Student: The target is a bacterial 2-amino-4-hydroxy-6-hydroxymethyldihydropteridine pyrophosphokinase.

Target sequence: MVWACVGIGSNIEPGQNVRRALAELRRRFGALTISTIYANPAVGFAGDDFLNLAVKFATALPVHELAAQLRAIEARHPARGGAAKFTARALDLDLLLYGDRVVDSPSLRVPRPEITRYAFVLRPLAEIAGDCLHPLLGVTLAELWVRFDRSQALLRPIVLPIE

Starting minibinder: SSPELNRKVADFAMDIVDALYEARSLGASRSLIRQIRDVFHEVLDLVGAGEMTDKKLRKYKRRLKRLMEEARQ

Folding the sequences together gives this model.
Amino acid sequence: MVWACVGIGSNIEPGQNVRRALAELRRRFGALTISTIYANPAVGFAGDDFLNLAVKFATALPVHELAAQLRAIEARHPARGGAAKFTARALDLDLLLYGDRVVDSPSLRVPRPEITRYAFVLRPLAEIAGDCLHPLLGVTLAELWVRFDRSQALLRPIVLPIE
Amino acid sequence: SSPELNRKVADFAMDIVDALYEARSLGASRSLIRQIRDVFHEVLDLVGAGEMTDKKLRKYKRRLKRLMEEARQ
Repeated sequence: MVWACVGIGSNIEPGQNVRRALAELRRRFGALTISTIYANPAVGFAGDDFLNLAVKFATALPVHELAAQLRAIEARHPARGGAAKFTARALDLDLLLYGDRVVDSPSLRVPRPEITRYAFVLRPLAEIAGDCLHPLLGVTLAELWVRFDRSQALLRPIVLPIE
Repeated sequence: SSPELNRKVADFAMDIVDALYEARSLGASRSLIRQIRDVFHEVLDLVGAGEMTDKKLRKYKRRLKRLMEEARQ
């Protein structure tokens, strides 16, 4: 059993799609620790605001099998009509951490490099997994967040009824 | 710091993680991996202190370049 951390994002019917994703993740993986949900403006883009959050759960699945199941869940939430050509996203599920493992393959990098790039990834992740070490950087996620420059993104916490 | 500088620093923070992946795949020494990791922490410290500048960022980018040249030889 290891702790897996997954980033969730959506900007197409994002409240509905986040709720569906959480229900599916709970059904497949059991009890979830769920972060605050953050709204992130889609500046210069015709979509809704992005909703971003992170979840943490215990799993016995091998890392590549877990990644494959996350991709399968994403595939059931395709972009509407022609929106696929314009990279609008009904649901993104990104494996961020898998215990203390470092995985580097053509289809998967864990820890995900975006953890240190985007506040909308790091903020919710540090909330639920702040005591975890970043296995490449040797620093906790909470310490990363404290030192992170928060000026690059407008994150607004929201309340979404979840069950 | 300016929004542009903050974005450049965030891009570089991701570049450093990518560099750590590459250095590991090349079998770089623990010392070299540590030196690459030190670039990340020094940059993050300057950001947290409000002391990062474009000039300092270019210096760190050159330092990372030299470390990766060493890793690739």

Tutor: Every structure and binding effect here is a computed prediction, not an experimental measurement.

Student: What happens with the binder edit Asp11 to Asn?

Tutor: It underperforms the starting design by a wide margin in silico. Asp11, on the binder's first helix, forms a salt bridge with target Arg117. Asn still hydrogen-bonds to that arginine but is neutral, so the missing charge pairing probably matters. Binder hydrogen bonds to target Thr116 and Asp149 also disappear, despite new packing on Phe148. The starting design remains the current lead.

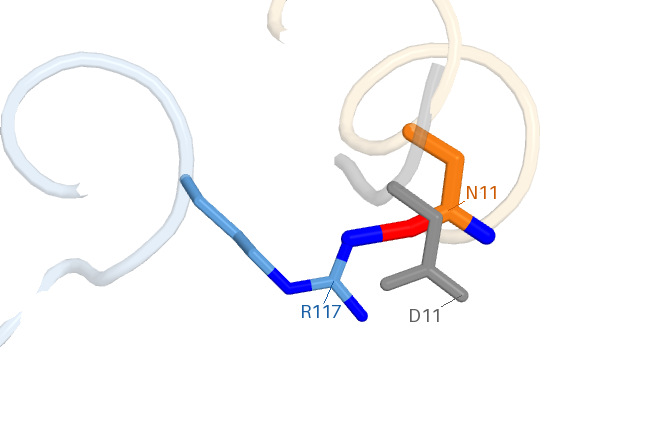
Binder Asp11 to Asn beside target Arg117, with the old side chain gray, the new one orange and target residues blue. Throughout, dashed lines are the polar contacts of just the one model drawn; the text goes by what most predictions agree on, which may be fewer bonds.

Student: And Arg24 to His?

Tutor: That is a large predicted loss. Arg24, late in the first helix, lies against target Val102 and Leu136, while the shorter His reaches only Val102. Arginine's long carbon stem may be what spans these hydrophobic loop residues, though contacts shift elsewhere too.

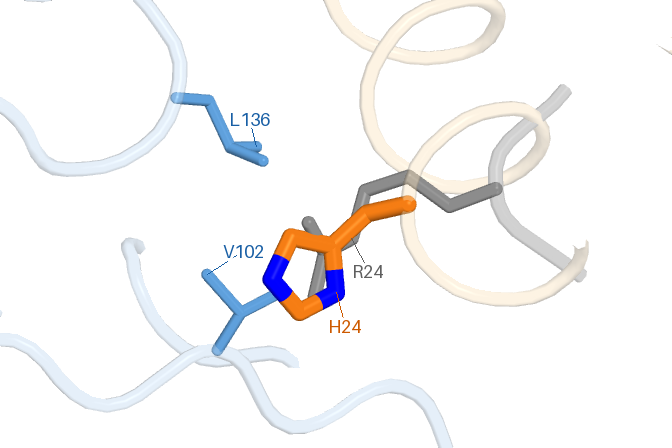
Binder Arg24 to His, with target Val102 and Leu136.

Student: How does Ser1 to Asn fare together with Tyr21 to Leu?

Tutor: The variant ranks far worse, and no reliable binding pose emerges. Ser1, at the binder's tip, only grazes target Asp149. Tyr21, in the first helix, packs against target Val102, Asp104, Arg109 and Leu136 and hydrogen-bonds to the backbone of Val110 and Pro111. Losing that ring is the likelier cause, but the edits are not separated.

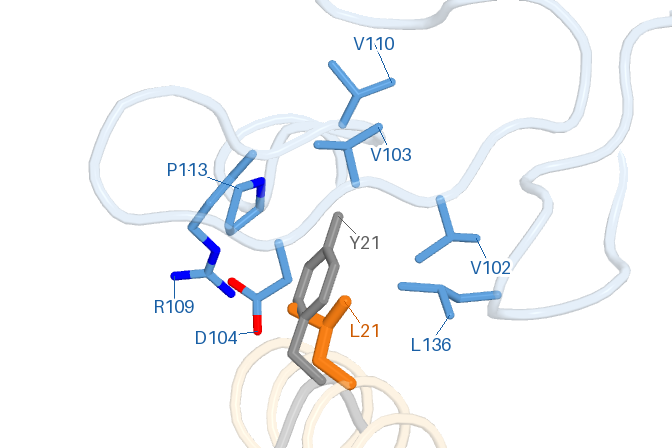
Binder Tyr21 to Leu, with target residues including Val102, Asp104, Arg109 and Leu136.

Student: What about Asn6 to Lys with Val17 to Glu?

Tutor: This pair comes out far behind in the prediction, with no trustworthy placement on the target. Both sit in the first helix, where Asn6 hydrogen-bonds to target Asp149 and Ser151, and Val17 nestles against Pro113, Thr116 and Leu137. Burying a carboxylate in that largely nonpolar spot could be costly, although Lys6 may contribute.

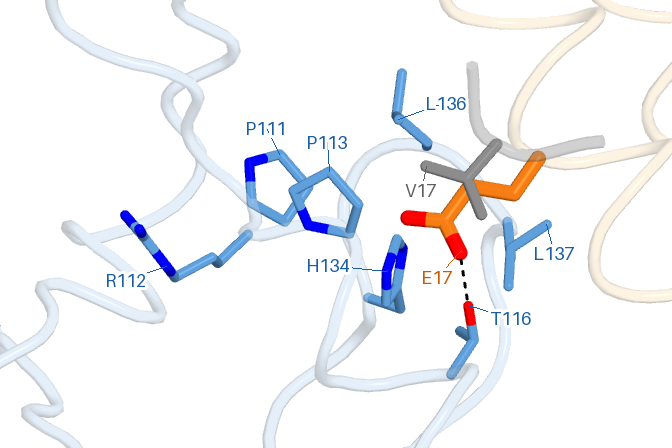
Binder Val17 to Glu, with target residues including Pro113, Thr116 and Leu137.

Student: Suppose Val17 goes to Leu and Tyr21 to Asp?

Tutor: It is predicted to bind much more weakly, and its pose is uncertain. Leu stays hydrophobic but is bulkier than Val, while Asp replaces a broad ring with a short, charged group near target Asp104. Crowding, lost packing or charge repulsion could each play a part.

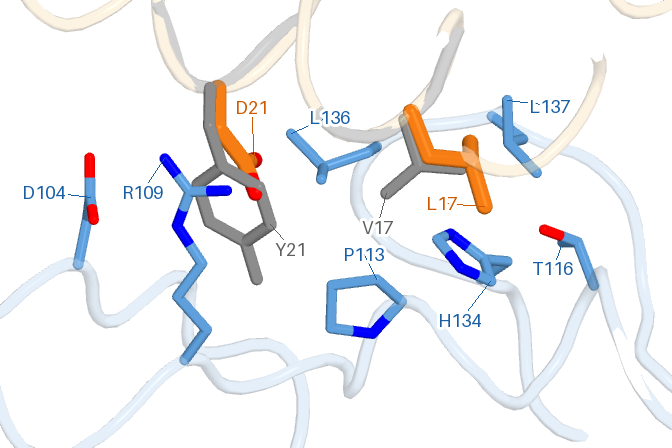
Binder Val17 to Leu and Tyr21 to Asp, laid onto the earlier design's pose, with target residues including Asp104, Arg109, Pro113 and Leu137.

Student: And Ala10 to Val combined with Arg37 to Asn?

Tutor: The predicted loss is large, and the complex cannot be modelled with confidence. Ala10, in the first helix, touches target Arg117. Arg37, in the second, packs on target Leu137 and hydrogen-bonds to the backbone of Leu136. Asn may be too short to do that, but this pair cannot tell us which edit is responsible.

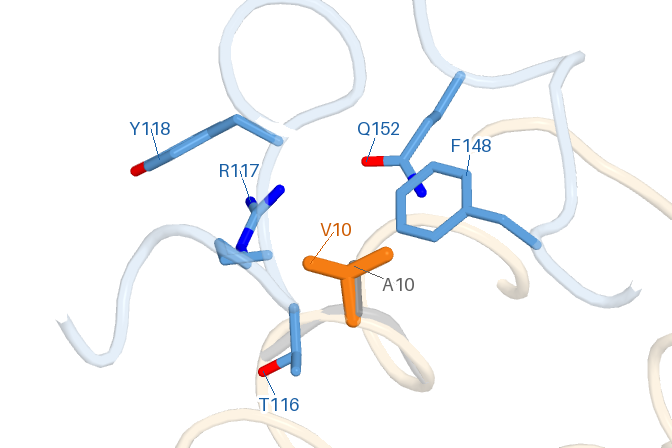
Binder Ala10 to Val, laid onto the earlier design's pose, with target residues including Thr116, Arg117 and Phe148.

Student: What does Ala10 to Trp do?

Tutor: It outperforms the starting design in silico and becomes the current lead. Where Ala touches only target Arg117, Trp packs against Thr116, Leu144, Arg147, Phe148 and Asp149, and hydrogen-bonds to the backbone of Arg147. The indole seems to fill vacant space while offering an NH donor. That apparently outweighs the hydrogen bonds lost from binder Asn6 and Ala13.

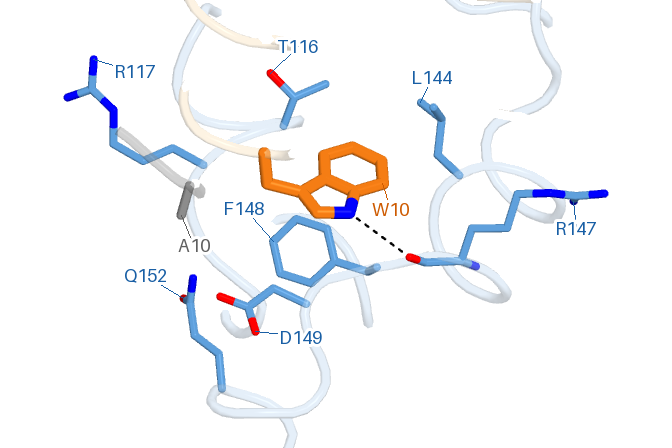
Binder Ala10 to Trp, with target residues including Thr116, Leu144, Arg147 and Phe148.

Student: From there, what about Trp10 to Val?

Tutor: It ranks far worse. Val touches just target Arg117, as Ala does, giving up the indole's packing and hydrogen bond. A salt bridge returns between binder Asp45 and target Arg147 without rescuing it. Hydrophobicity alone appears insufficient here, so Trp10 stays.

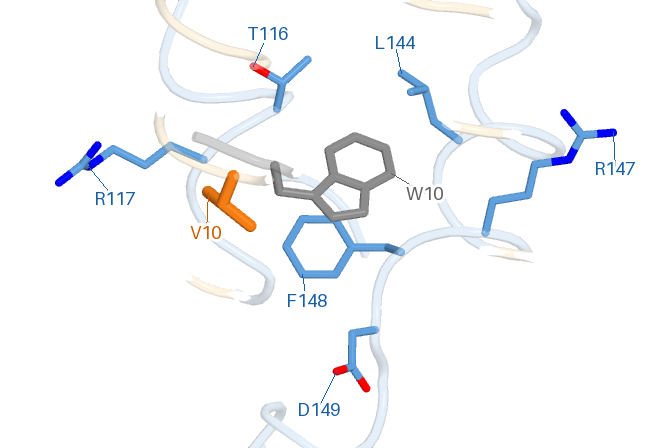
Binder Trp10 to Val, with target residues including Arg117, Leu144, Arg147 and Phe148.

Student: How about Arg7 to Lys plus Leu44 to Met?

Tutor: The variant comes out behind in the prediction. Arg7, in the first helix, only brushes target Asp149 and Ser151, and Lys makes no lasting contact. Leu44, in the second, packs on target Val139 and Arg147, and its backbone hydrogen-bonds to the latter. Met keeps only the Arg147 packing, and binder Trp10 loses its hold on that arginine. Branched Leu may brace this area better, though Lys7 could share the blame.

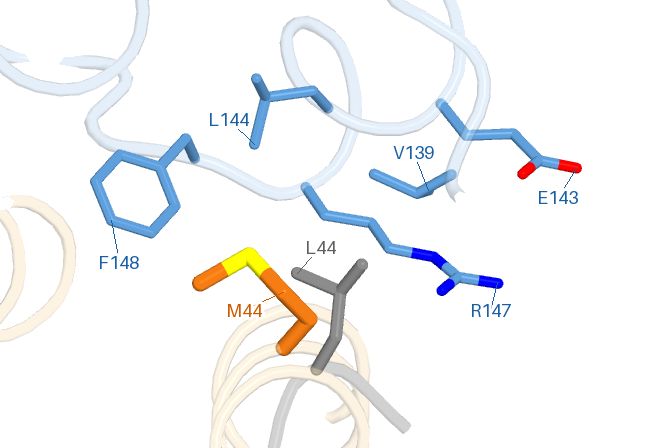
Binder Leu44 to Met, with target residues including Val139, Leu144 and Arg147.

Student: What if Arg37 goes to Asn by itself?

Tutor: It underperforms heavily in silico, leaving no dependable pose. This edit alone is thus enough to upset the current lead. Arginine's reach, which lets it lie along target Leu137 and donate a hydrogen bond to the Leu136 backbone, probably secures the second helix to that loop.

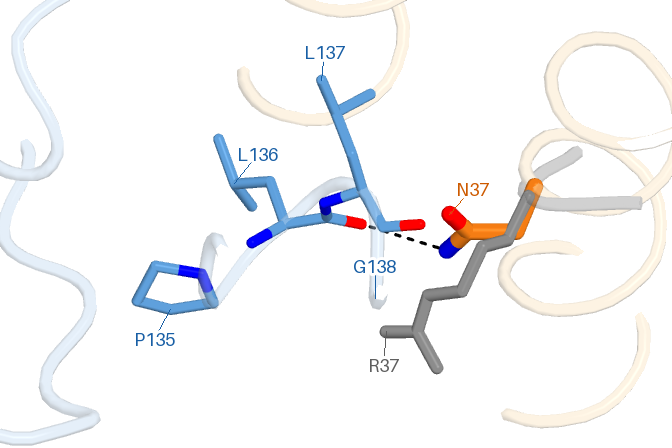
Binder Arg37 to Asn, with target Pro135, Leu136, Leu137 and Gly138.

Student: And Val17 to Ala?

Tutor: That variant is predicted to bind far more weakly, with no convincing pose. In the current lead, Val17 rests on target Leu137. Trimming it to a methyl group likely leaves a gap in the middle of the interface.

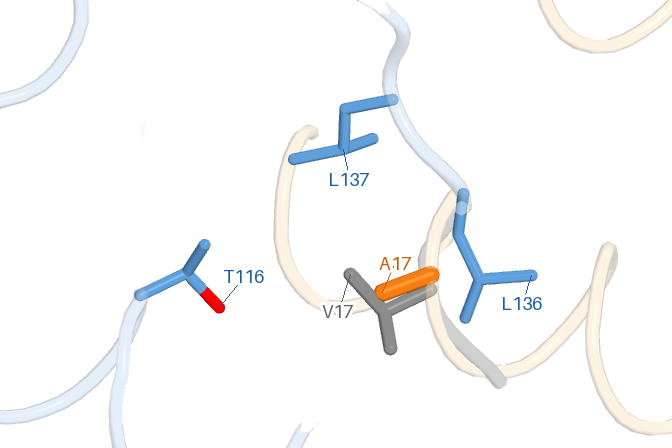
Binder Val17 to Ala, with target Thr116, Leu136 and Leu137.

Student: What does Tyr21 to Met give?

Tutor: A predicted loss. Met still packs on target Val102, Asp104 and Leu136, but loses Arg109 and the hydrogen bonds to the Val110 and Pro111 backbone. A flexible chain seems to cover this site less fully than a flat ring.

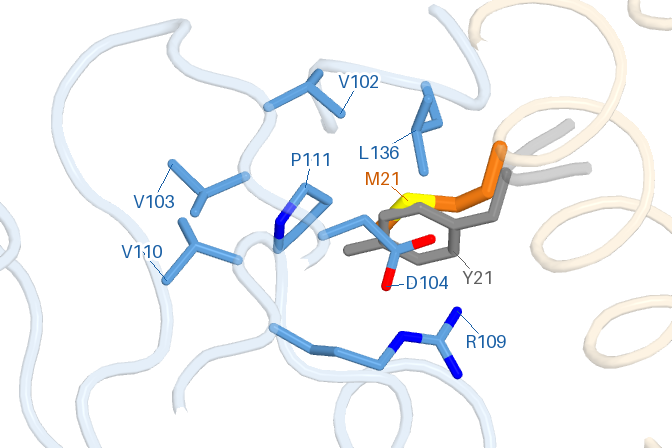
Binder Tyr21 to Met, with target residues including Val102, Asp104, Arg109 and Leu136.

Student: What about Met14 to Thr with Tyr21 to Phe?

Tutor: This variant ranks better, and both edits enter the current lead. In the first helix, Met14 packs on target Pro113, Thr116 and Arg117, and Thr trades that for a hydrogen bond to Thr116. Phe21 keeps tyrosine's packing partners and now packs on target Val110 and Pro111 instead of hydrogen-bonding to them. The hydroxyl therefore looks dispensable in this setting, but neither edit can claim the gain alone.

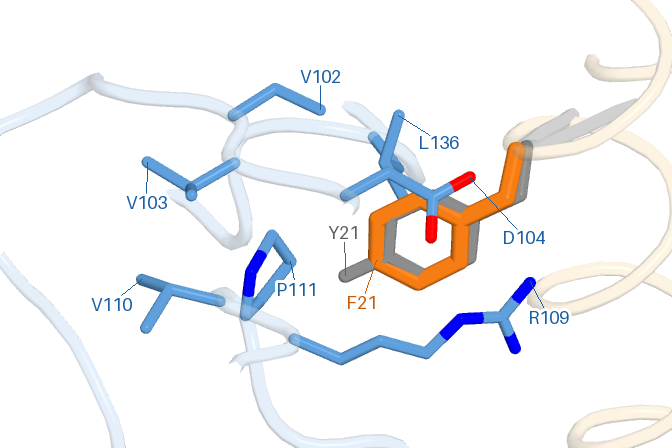
Binder Tyr21 to Phe, with target residues including Val102, Arg109, Val110, Pro111 and Leu136.

Student: How does Ile16 to Trp do?

Tutor: It falls far behind in the prediction. Ile and Trp alike only skim target Leu137 from the first helix. Binder Leu20 gains contact with Leu137, while binder Phe40 loses target Val139. These small shifts do not explain so large a drop, though the bulk might disturb the binder's own packing.

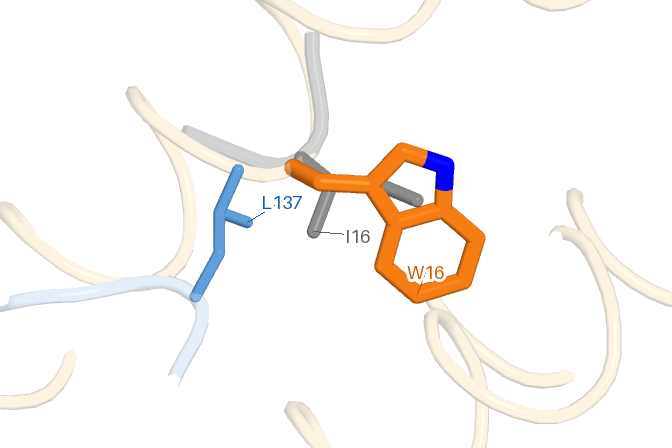
Binder Ile16 to Trp, with target Leu137.

Student: And Ile16 to His alongside Leu20 to Phe?

Tutor: The predicted loss is severe. His16 also just grazes target Leu137. A helical turn away, Phe20 keeps leucine's contact with target Leu136 and adds Leu137, but binder Phe21 loses Pro111 and Phe40 loses Val139. Both variants that replace Ile16 fare badly, hinting at a structural role, although Phe20 could also be crowding its neighbours.

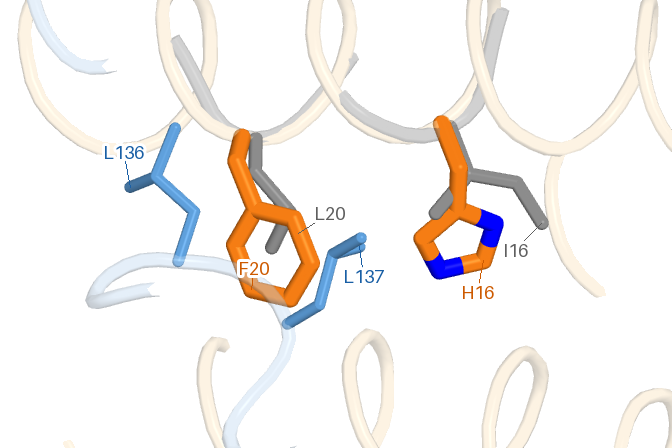
Binder Ile16 to His and Leu20 to Phe, with target Leu136 and Leu137.

Student: What happens with Asn6 to Met and Asp18 to Leu?

Tutor: The variant is predicted to bind more tightly and takes over as the current lead. Met6 packs on target Asp149, as Asn6 does by this stage. Leu18, midway along the first helix, exchanges aspartate's salt bridge with target Arg109 for packing on Pro113. An exposed ion pair can be worth less than covering a nonpolar ring, and both new residues favor helices, but their separate contributions are unknown.

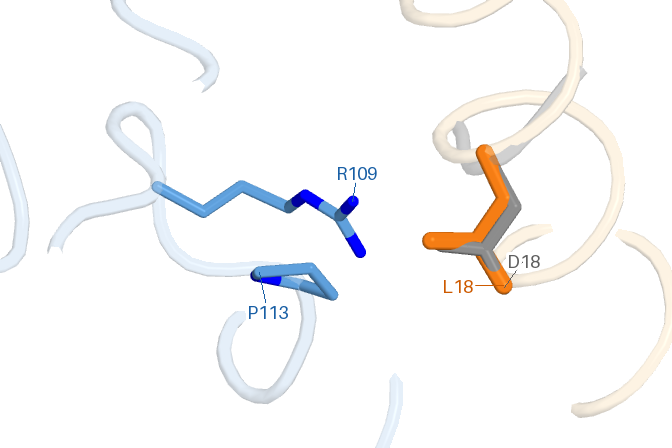
Binder Asp18 to Leu, with target Arg109 and Pro113.

Student: What about Phe21 to Trp?

Tutor: It underperforms in silico. Trp keeps target Asp104 and Arg109 and picks up Val103 and Pro113, but leaves Val102, Val110, Pro111 and Leu136. The larger ring system seems unable to settle where Phe does.

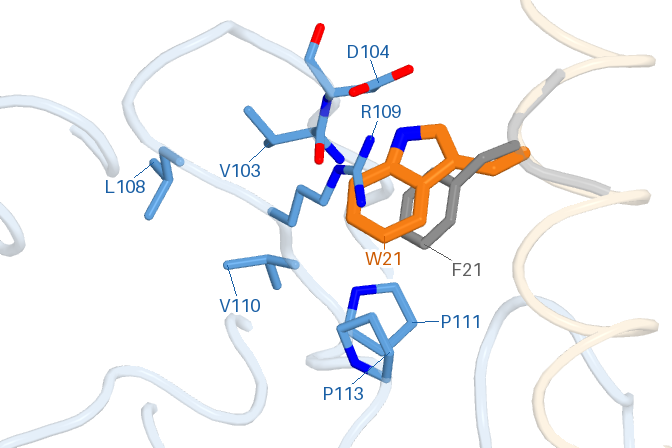
Binder Phe21 to Trp, with target residues including Val103, Asp104, Arg109 and Pro113.

Student: And Val17 to Ile with Phe21 to Tyr?

Tutor: The pair ranks worse. Ile17 adds target Pro113, Thr116 and His134 to valine's Leu137 contact, and Tyr21 restores the hydrogen bonds to the Val110 and Pro111 backbone. Yet binder Thr14 loses its hydrogen bond to target Thr116. The added contacts may come at the cost of fit, though the effect cannot be pinned on either edit.

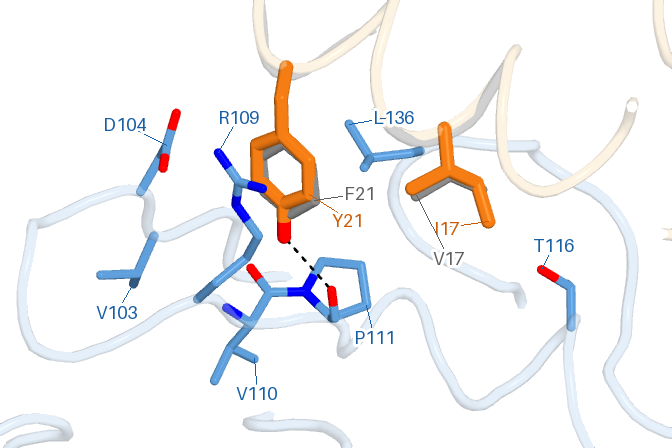
Binder Val17 to Ile and Phe21 to Tyr, with target residues including Val110, Pro111, Thr116 and Leu136.

Student: Which design is best overall?

Tutor: The one carrying Asn6 to Met, Ala10 to Trp, Met14 to Thr, Asp18 to Leu and Tyr21 to Phe. It far outperforms the starting design in silico, and its interface is predicted with confidence.

Final sequence: SSPELMRKVWDFATDIVLALFEARSLGASRSLIRQIRDVFHEVLDLVGAGEMTDKKLRKYKRRLKRLMEEARQ

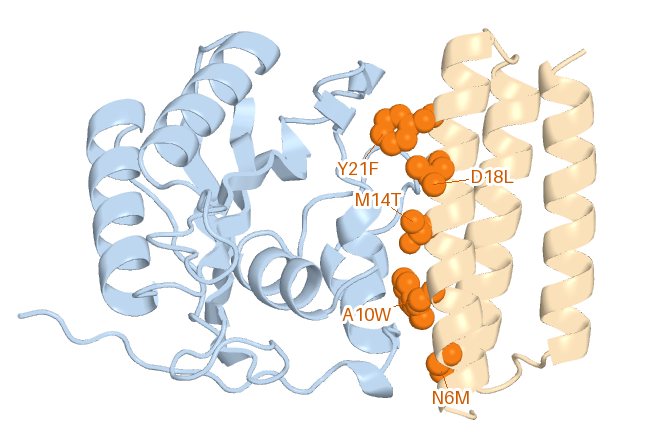
The whole final complex, with the target pale blue, the binder pale orange and side chains that differ from the start as orange spheres.

Student: So what does this target want from a binder?

Tutor: The predictions favor aromatic anchors spaced along the first helix: Trp10 against target Leu144, Arg147 and Phe148, and Phe21 among target Val102, Arg109, Pro111 and Leu136. Between them, they favor a compact, branched Val17 on target Leu137. Thr14, hydrogen-bonding to target Thr116, and Leu18, covering Pro113, fit well, though these, like Met6 and Phe21, arrive in paired edits.

Around the target's Leu136 loop, the predictions favor long arginines at binder positions 24 and 37, with hydrophobic Leu20, Phe40 and Leu44 extending the packing toward target Val139 and Arg147. Asp11 and Ile16 also look worth keeping.

They disfavor small side chains at binder position 10, shrinking position 17, nonaromatic or oversized residues at 21, rings at 16, and shortening those arginines. Extra contacts alone bring no assured predicted gain, so the better guide is whether a side chain fits without displacing its neighbours.